Designing a minibinder against a cyanobacterial PilT domain protein

A phenylalanine stands at the end of a short helix on this target, a PilT domain protein from Cyanophyceae. Around it lie a proline, several isoleucines and, on a neighboring helix, a row of aspartates. The binder is a 79-residue miniprotein that meets this surface with its first two helices. All structures and binding effects here are computed rather than measured, and they may be mistaken.

Target sequence: MYLLDTNHCSCLIFGEPTIINKIQEIGAENVAISSITEGELLYMAENSRYIADNLAIIEDFLNDISIYYVDSGTSHIYAKLKAKIMDCFAPKERNKRRKTRVHQLGINENDLWIASTAIQNNLIVVSADKDFQRIKQAWDFPLETWFDLLEN

Starting binder: MKFTLKRAIERLFRRLKRMIKNGGKDDEGEYEKAMSKATILAAQFIEDAKDNPDDKEFVREAKRIMEKFKDIVELAENN

The predicted pose of the binder on its target:
């Protein structure tokens, strides 16, 4: 089961042929998103020139794909993962560590929740975002990108 | 499967119709990219249907895609 980031979803939604062919190869039943990515896709539509048309497109896509939701289990993994990230990257001095936020370590909070969803459900994250490579150093999870296929 | 490709084509068609109705070519680069992708994927879907002539649902959906694509071309010619 593959967990797509927003950029790969955009390519899928808007018909990038290499991404479409990859999904046909692996089977669409093996592709999912998190509810965090759902929110990001809906925001893209809400922030667009043609809100109603883009919402219709995004909602049609969301009805057609598996979605993993945040629950208490996700929150427990998030807390452990965030602590591991602080162990890897935050200052060791306790006062500085307490004041360190993950974005100061180059990690987006949304990506932390997406990684927690993947760890909880044993999913393969599909993203070219460097944030996931840093998160993976703290807690190993399967990570790949399909954008290398576009470089043909 | 075939539904993934068909759904991607249908999303491209919806986007193309919107671009045509809203002045057609204000984002001509985006229109050309969407039309190119729609052409590539529609041709692929039709060819896949030819390779599976006994799958009547697939053949029927390929015919519907061809008709919808024709409608988009006509809409673009009238704008």
């Amino acid at each position: 089961m593959y967990l797509l980031d927003t950029n790969h979803c955009s390519c899928l939604i808007f018909g990038e042929p290499t991404i479409i062919n990859k999904i046909q190869e692996i089977g669409a039943e093996n592709v999912a998103i998190s509810s965090i990515t759902e929110g990001e896709l809906l925001y893209m539509a809400e922030n667009s020139r043609y809100i109603a048309d883009n919402l219709a497109i995004i909602e049609d896509f969301l009805n057609d794909i598996s979605i993993y939701y945040v629950d208490s289990g996700t929150s427990h993994i998030y807390a452990k993962l965030k602590a591991k990230i602080m162990d890897c990257f935050a200052p060791k001095e306790r006062n500085k560590r307490r004041k360190t936020r993950v974005h100061q370590l180059g990690i987006n909070e949304n990506d932390l929740w997406i990684a927690s969803t993947a760890i909880q459900n044993n999913l393969i994250v599909v993203s070219a975002d460097k944030d996931f490579q840093r998160i993976k150093q703290a807690w190993d999870f399967p990570l790949e990108t399909w954008f290398d296929l576009l470089e043909n | 499967m075939k539904f993934t490709l068909k759904r991607a084509i249908e999303r491209l068609f919806r986007r193309l119709k919107r671009m045509i109705k809203n002045g057609g070519k204000d984002d001509e680069g985006e229109y050309e990219k969407a039309m190119s992708k729609a052409t590539i994927l529609a041709a692929q879907f039709i060819e896949d249907a030819k390779d599976n002539p006994d799958d009547k649902e697939f053949v029927r959906e390929a015919k519907r895609i061809m008709e919808k694509f024709k409608d988009i071309v006509e809409l673009a010619e009238n704008n």

Mutations are always in the binder, and the target's residues are marked as such. Each mutant is made from the best design so far and compared with it, beginning with the starting binder.

1. In the first helix, R18 lies against target Y50 and forms a salt bridge with target D53. In the second, Q44 hydrogen-bonds to target N21 and Q24. Is it correct to say that R18Y+Q44S outperforms the starting binder? Prediction: Incorrect; it underperforms. No reliable bound structure emerges. Tyrosine has no positive charge and serine has little reach, so either mutation may cost a polar contact.

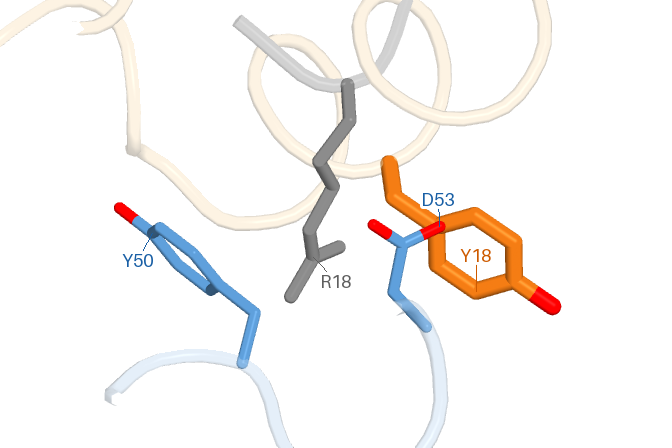
R18Y beside target Y50 and D53, with the old side chain in gray, the new one in orange and target residues in blue. These views use one predicted model apiece and draw its polar contacts as dashes; the description keeps to bonds found in a majority of the models.

2. A8 rests on target I20 and R14 on target I57, both from the first helix. Is A8E+R14Y a stronger or weaker binder? Prediction: Much weaker. Its placement on the target is uncertain. A plausible cause is that glutamate puts bulk and charge against a hydrophobic side chain, though the tyrosine may contribute.

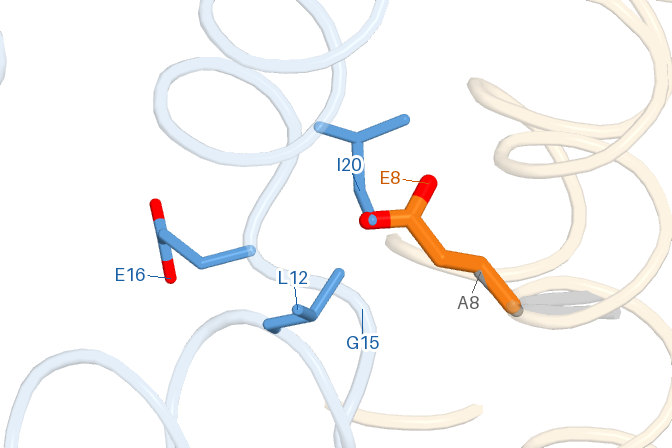
A8E, overlaid on the earlier design's pose, near target L12, G15, E16 and I20.

3. R14 leans on target I57, and I40, in the second helix, touches target P17. Does R14K+I40L do anything to binding at all? Prediction: Yes, it weakens it. Both mutations are conservative, and without a dependable model of the complex the loss goes unexplained.

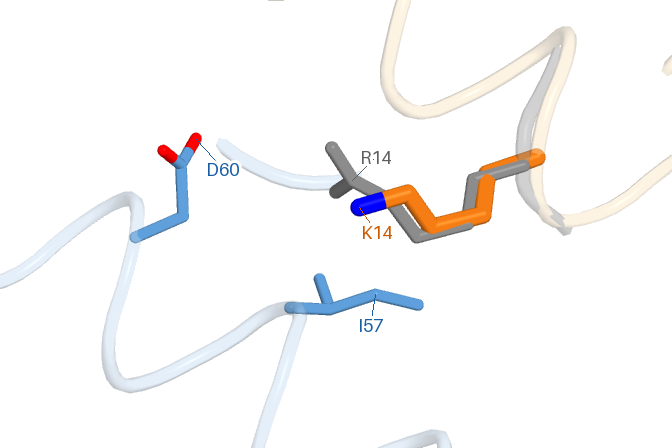
R14K with target I57 and D60.

4. R11, in the first helix, hydrogen-bonds to the backbone of target I13 and lies against target I13 and I57, while I40 meets target P17. Does R11E+I40V bind more tightly than the best design so far? Prediction: No, less tightly. No trustworthy pose is found. Glutamate cannot donate arginine's hydrogen bond and may be repelled by nearby target D60, while valine offers the proline less surface.

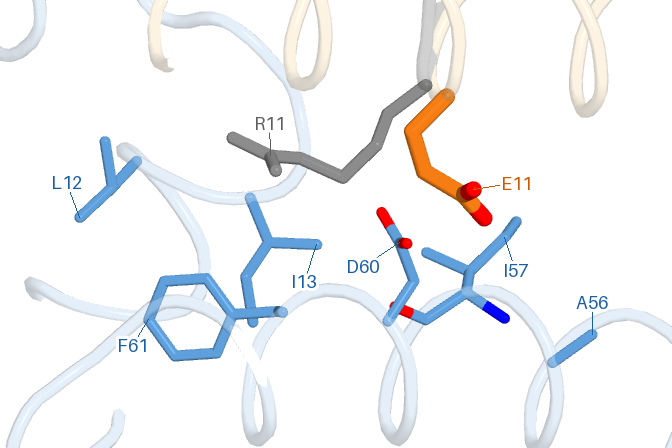
R11E, overlaid on the earlier design's pose, near target I13, I57, D60 and F61.

5. In the second helix, K37 forms a salt bridge with target E16 and touches target P17, whereas D48 has no lasting contact. Is it correct to say that K37Y+D48Q outperforms the best design so far? Prediction: Correct, by a wide margin, and both mutations are carried forward. Y37 lies across target G15, E16 and P17, while Q48 only grazes target Q24. Q44 loses its hydrogen bonds and R11 leaves target I57. A flat ring probably suits this loop, since glycine leaves the backbone exposed and proline stacks well with aromatics, but removing the charge at 48 may also help.

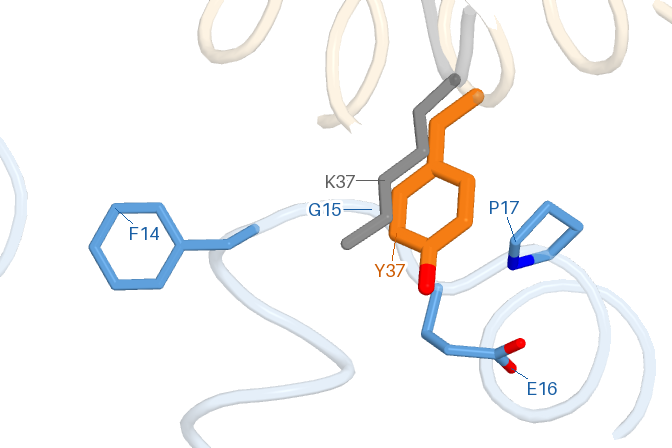
K37Y with target F14, G15, E16 and P17.

6. L5, early in the first helix, brushes target I20 and Q24, and Y37 covers target G15, E16 and P17. Is L5I+Y37E a stronger or weaker binder? Prediction: Far weaker. The binder has no well-defined position. Glutamate gives up the ring and brings a like charge toward target E16, which seems a likelier cause than the modest change at position 5.

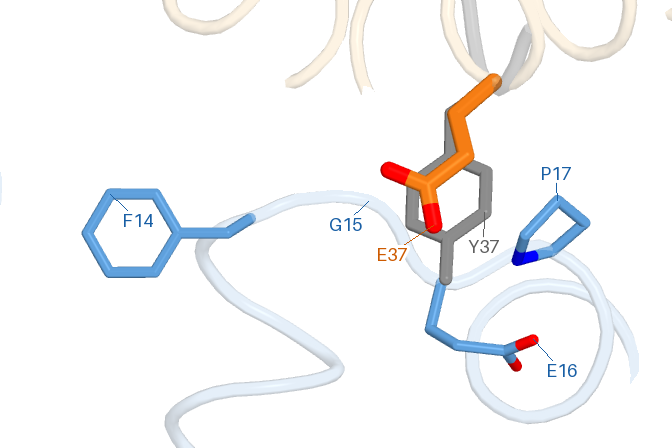
Y37E, overlaid on the earlier design's pose, near target F14, G15, E16 and P17.

7. K2, in the N-terminal loop, only just reaches target D64. R7, in the first helix, forms salt bridges with target D60 and D64. Does K2R+R7Y affect binding at all? Prediction: Yes, it weakens it greatly. R2 gains a salt bridge with target D64, but Y7 finds no stable partner. The links from R14 to target D53 and from N22 to target Y50 also vanish. The aspartate pair apparently favors a positive charge at 7, and one at 2 does not make up for it.

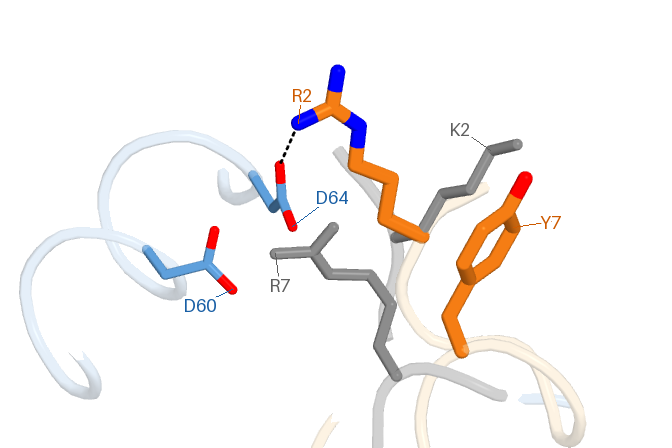
R7Y and K2R with target D60 and D64.

8. L5 makes glancing contact with target I20 and Q24, and N22, at the far end of the same helix, hydrogen-bonds to target Y50. Does L5D+N22H bind more tightly? Prediction: No, much less tightly. No convincing complex is obtained. Aspartate may be poorly tolerated beside target I20, or may disturb the binder's own packing, but this mutant cannot separate the two mutations.

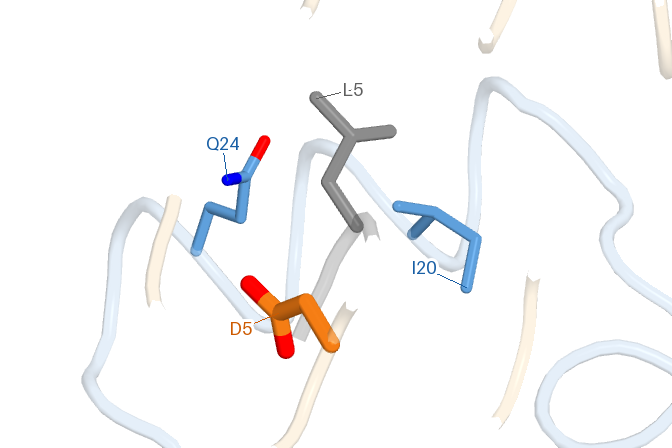
L5D, overlaid on the earlier design's pose, near target I20 and Q24.

9. R18 touches target Y50 and pairs with target D53, while N22 hydrogen-bonds to that same tyrosine. Is it correct to say that R18S+N22H outperforms the best design so far? Prediction: Correct, and the pair is kept. S18 and H22 both hydrogen-bond to target D53, and H22 rests against target Y50. R14 loses its salt bridge to target D53, but R11 gains contact with target I57, F61 and the L12 backbone. The small serine may let the helix settle closer. Histidine is evidently acceptable here, which casts suspicion on L5D in the previous mutant.

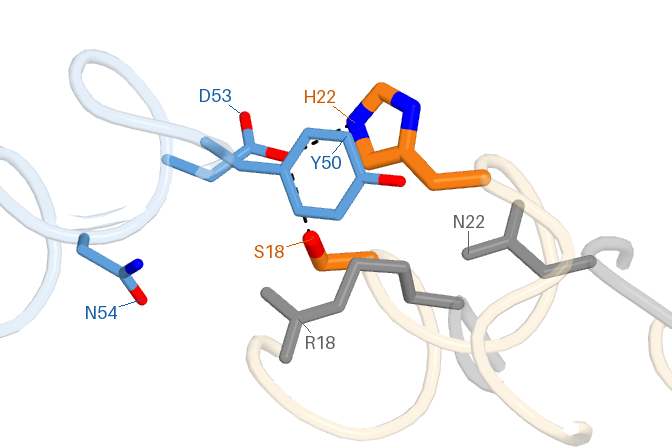
R18S and N22H with target Y50, D53 and N54.

10. Binder L12, in the first helix, sits against target F14 and G15, and Q48 skims target Q24. Is L12N+Q48M a stronger or weaker binder? Prediction: Weaker. N12 hydrogen-bonds to the backbone of target F14 but loses the leucine's packing, and M48 stays marginal. R11 trades its contacts with target L12 and I57 for a salt bridge with target D60. The new hydrogen bond probably does not repay the lost nonpolar surface.

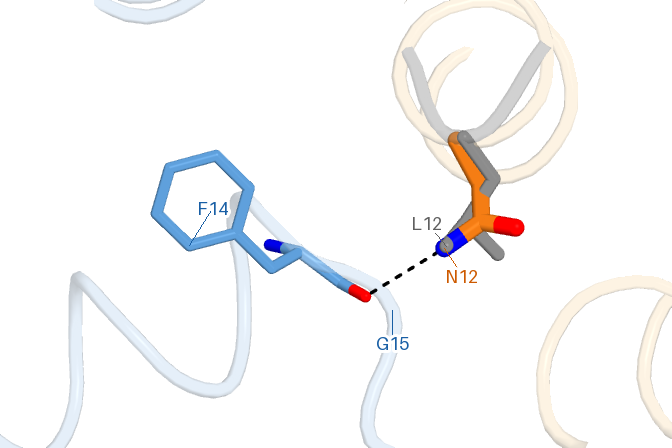
L12N with target F14 and G15.

11. R14 contacts target I57, and its neighbor R15 contacts target F14. Does R14M+R15I do anything to binding? Prediction: Yes, it strengthens it, and this becomes the best design so far. M14 spreads over target A56, I57 and D60, and I15 fits against target I13, F14 and I57. R11 gives up its hydrogen bonds to the target backbone but pairs with target D60, and K21 pairs with target D53. Nonpolar side chains likely cover this hydrophobic patch better than two arginines, though neither mutation can be credited alone.

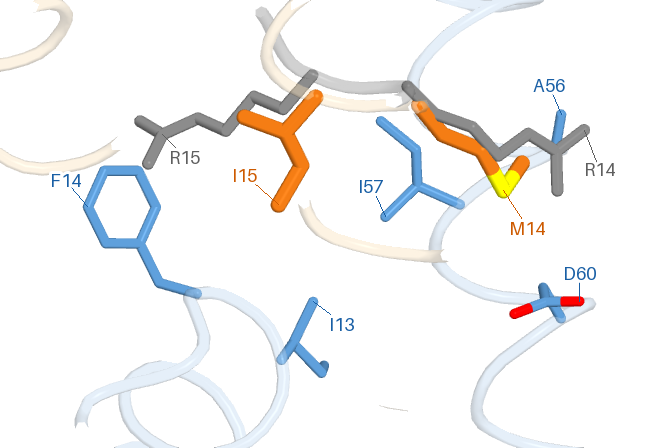
R14M and R15I with target I13, F14, A56, I57 and D60.

12. In the second helix, E30 is at the very edge of target F14, and Q48 now hydrogen-bonds to target Q24. Does E30L+Q48T bind more tightly? Prediction: No, about as tightly, so it is not kept. L30 settles against target F14, T48 loses touch with the target, and M1 picks up target Q24. The gains and loss may cancel, or these peripheral positions may matter little.

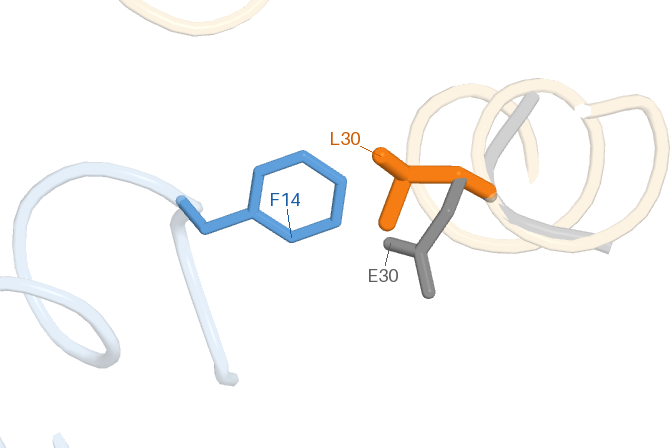
E30L with target F14.

13. H22 touches target Y50 and hydrogen-bonds to target D53. L41, in the second helix, sits among target G15, P17 and I20. Is it correct to say that H22V+L41M outperforms the best design so far? Prediction: Incorrect; it underperforms badly. V22 still meets the tyrosine but cannot bond to the aspartate. M41 no longer touches the proline, and Q48 loses its bond to target Q24. Either mutation could account for the drop.

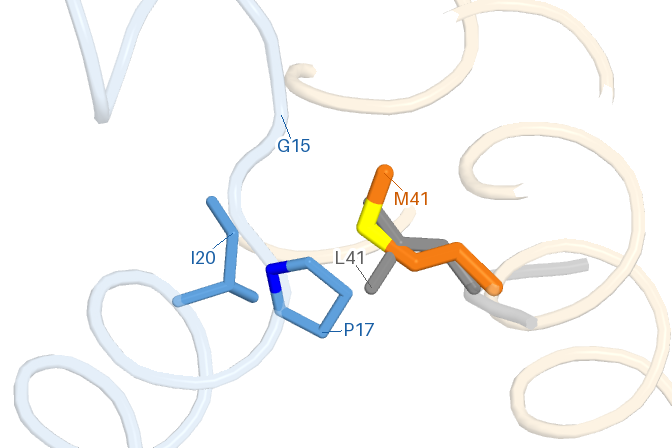
L41M with target G15, P17 and I20.

14. Y37 spans target F14, G15, E16 and P17, while Q44 lightly touches target N21 and Q24. Is Y37K+Q44M a stronger or weaker binder? Prediction: Weaker. K37 restores the salt bridge with target E16 but loses the broad packing, and M44 is as loosely engaged as the glutamine. Together with mutants 5 and 6, this suggests that covering the loop is worth more than an exposed ion pair.

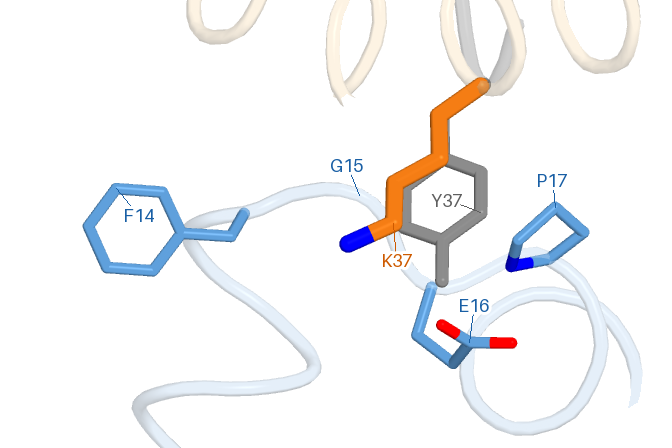
Y37K with target F14, G15, E16 and P17.

15. Binder L12 contacts target F14 and G15, and L41 contacts target G15, P17 and I20. Does L12M+L41F change binding at all? Prediction: Not really; it is neutral and is not adopted. M12 meets target G15 and I20, and F41 meets target P17 and I20. Y37 gains a hydrogen bond to target E16, while I40 leaves target P17 and Q48 loses its hydrogen bond. The nonpolar residues seem to share out much the same surface differently.

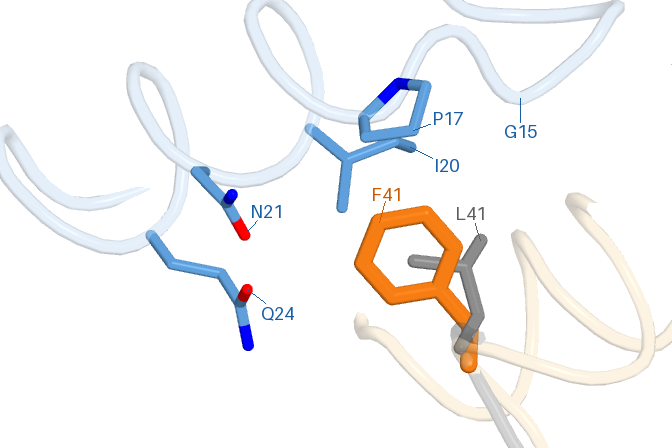
L41F with target G15, P17, I20, N21 and Q24.

16. K33, in the second helix, lies along target F14, and Q44 has only a slight hold on target N21 and Q24. Does K33L+Q44R bind more tightly? Prediction: No, about equally, and the best design so far stands. L33 keeps the contact with target F14, presumably doing what lysine's carbon chain does. R44 hydrogen-bonds to the backbone of target P17, perhaps offsetting the loss of Q48's bond to target Q24.

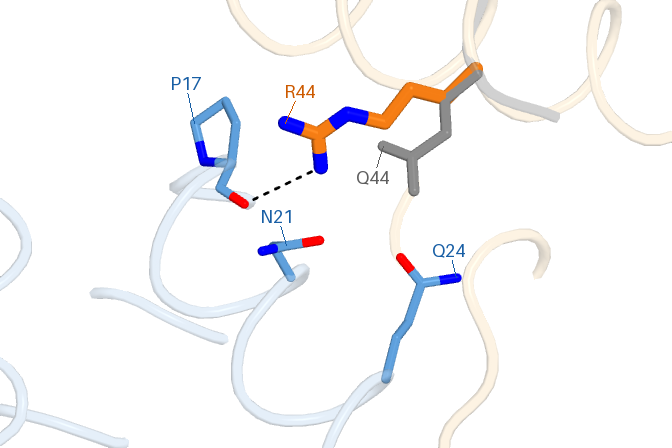
Q44R with target P17, N21 and Q24.

17. F3, in the N-terminal loop, nestles among target L12, I20, I23 and A28, with a backbone-to-backbone hydrogen bond to target D64. M14 covers target A56, I57 and D60. Is it correct to say that F3L+M14R outperforms the best design so far? Prediction: Incorrect; it is on par and is set aside. L3 shifts to target L12, V31, F61, D64 and I65, R14 forms a salt bridge with target D60, and binder L12 leaves target F14 and G15. Methionine at 14 thus looks dispensable, at least alongside F3L.

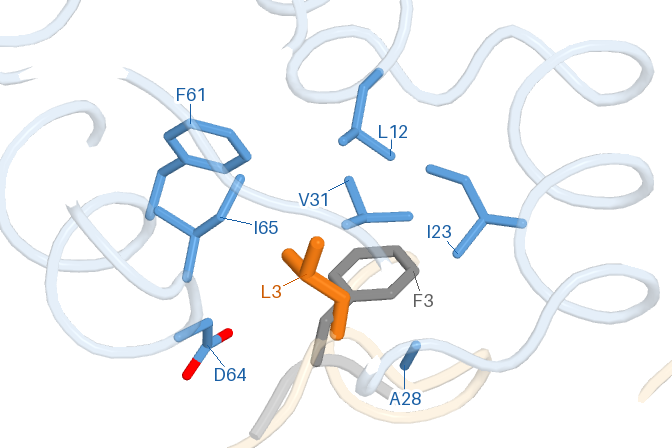
F3L with target L12, I23, A28, V31, F61, D64 and I65.

18. M1 scarcely reaches target D64, while F3 lies against target L12, I20, I23 and A28 and bonds to the target D64 backbone. Is M1F+F3L a stronger or weaker binder? Prediction: Neither; it is about level, so nothing is carried forward. L3 contacts target L12, V31, F61 and D64 and keeps the backbone bond. F1 remains as peripheral as the methionine, so its ring seems to add little.

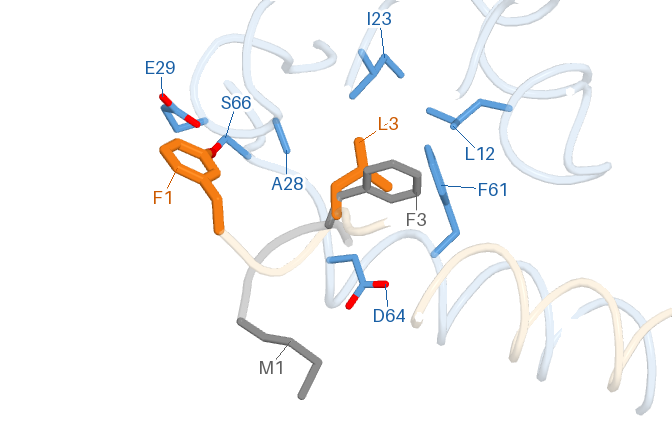
F3L and M1F with target L12, A28, F61, D64 and S66.

19. Again M1 hovers by target D64, and F3 occupies the hydrophobic pocket around target L12. Does M1S+F3L do anything to binding? Prediction: Yes, it strengthens it, and both mutations are kept. S1 hydrogen-bonds to target S66 and to the backbone of target A28, V31 and S66. L3 contacts target L12, V31, F61, D64 and I65, and K2 now makes the backbone bond with target D64. Binder L12 and Q48 lose contacts. Only position 1 differs from the previous mutant, so serine makes the difference in this setting, probably by fitting close enough to pin down the chain's end.

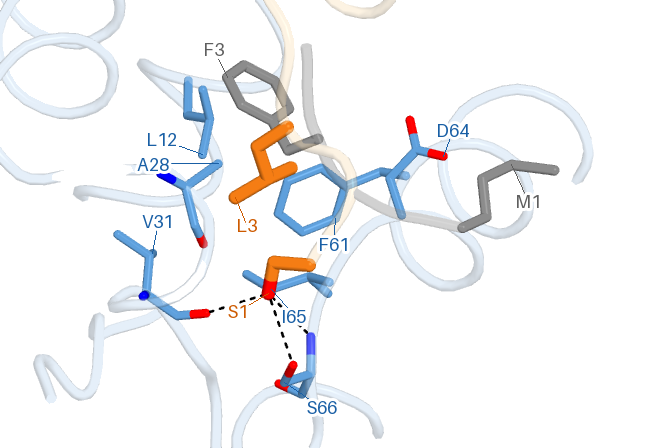
F3L and M1S with target L12, A28, V31, F61, D64, I65 and S66.

The best design overall is mutant 19, which carries M1S+F3L+R14M+R15I+R18S+N22H+K37Y+D48Q. It is predicted to bind far better than the starting binder, and its interface is modelled with confidence.

Final binder: SKLTLKRAIERLFMILKSMIKHGGKDDEGEYEKAMSYATILAAQFIEQAKDNPDDKEFVREAKRIMEKFKDIVELAENN

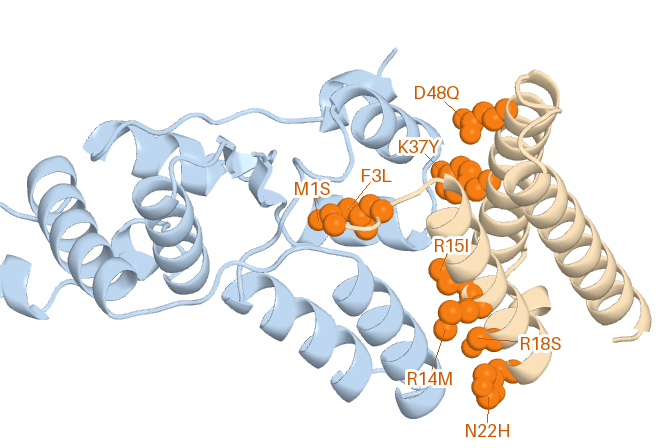
The whole final complex, with the target in pale blue, the binder in pale orange and the side chains that differ from the start as orange spheres.

What does this target want from a binder? The predictions favor nonpolar cover in the middle of the site. That means an aromatic ring at binder position 37 over the target's G15, E16 and P17, hydrophobic residues at 40 and 41 beside it, and alanine at 8 against target I20. Isoleucine at 15 meets target I13, F14 and I57, with either methionine or arginine workable at 14.

Around this center, the predictions favor arginines at 7 and 11 for target D60 and D64, and serine at 18 with histidine at 22 for target D53 and Y50. At the N-terminus, they favor serine at 1 bonding to the target backbone, paired with leucine at 3 in the pocket. Positions 30, 33, 44 and 48 appear more forgiving.

The mutants predicted to bind worse suggest avoiding acidic residues at 5, 8, 11 and 37, a polar residue at 12, and the loss of the charge at 7 or the hydrogen bond at 22. Because the mutations come in pairs, these single-position preferences remain inferences.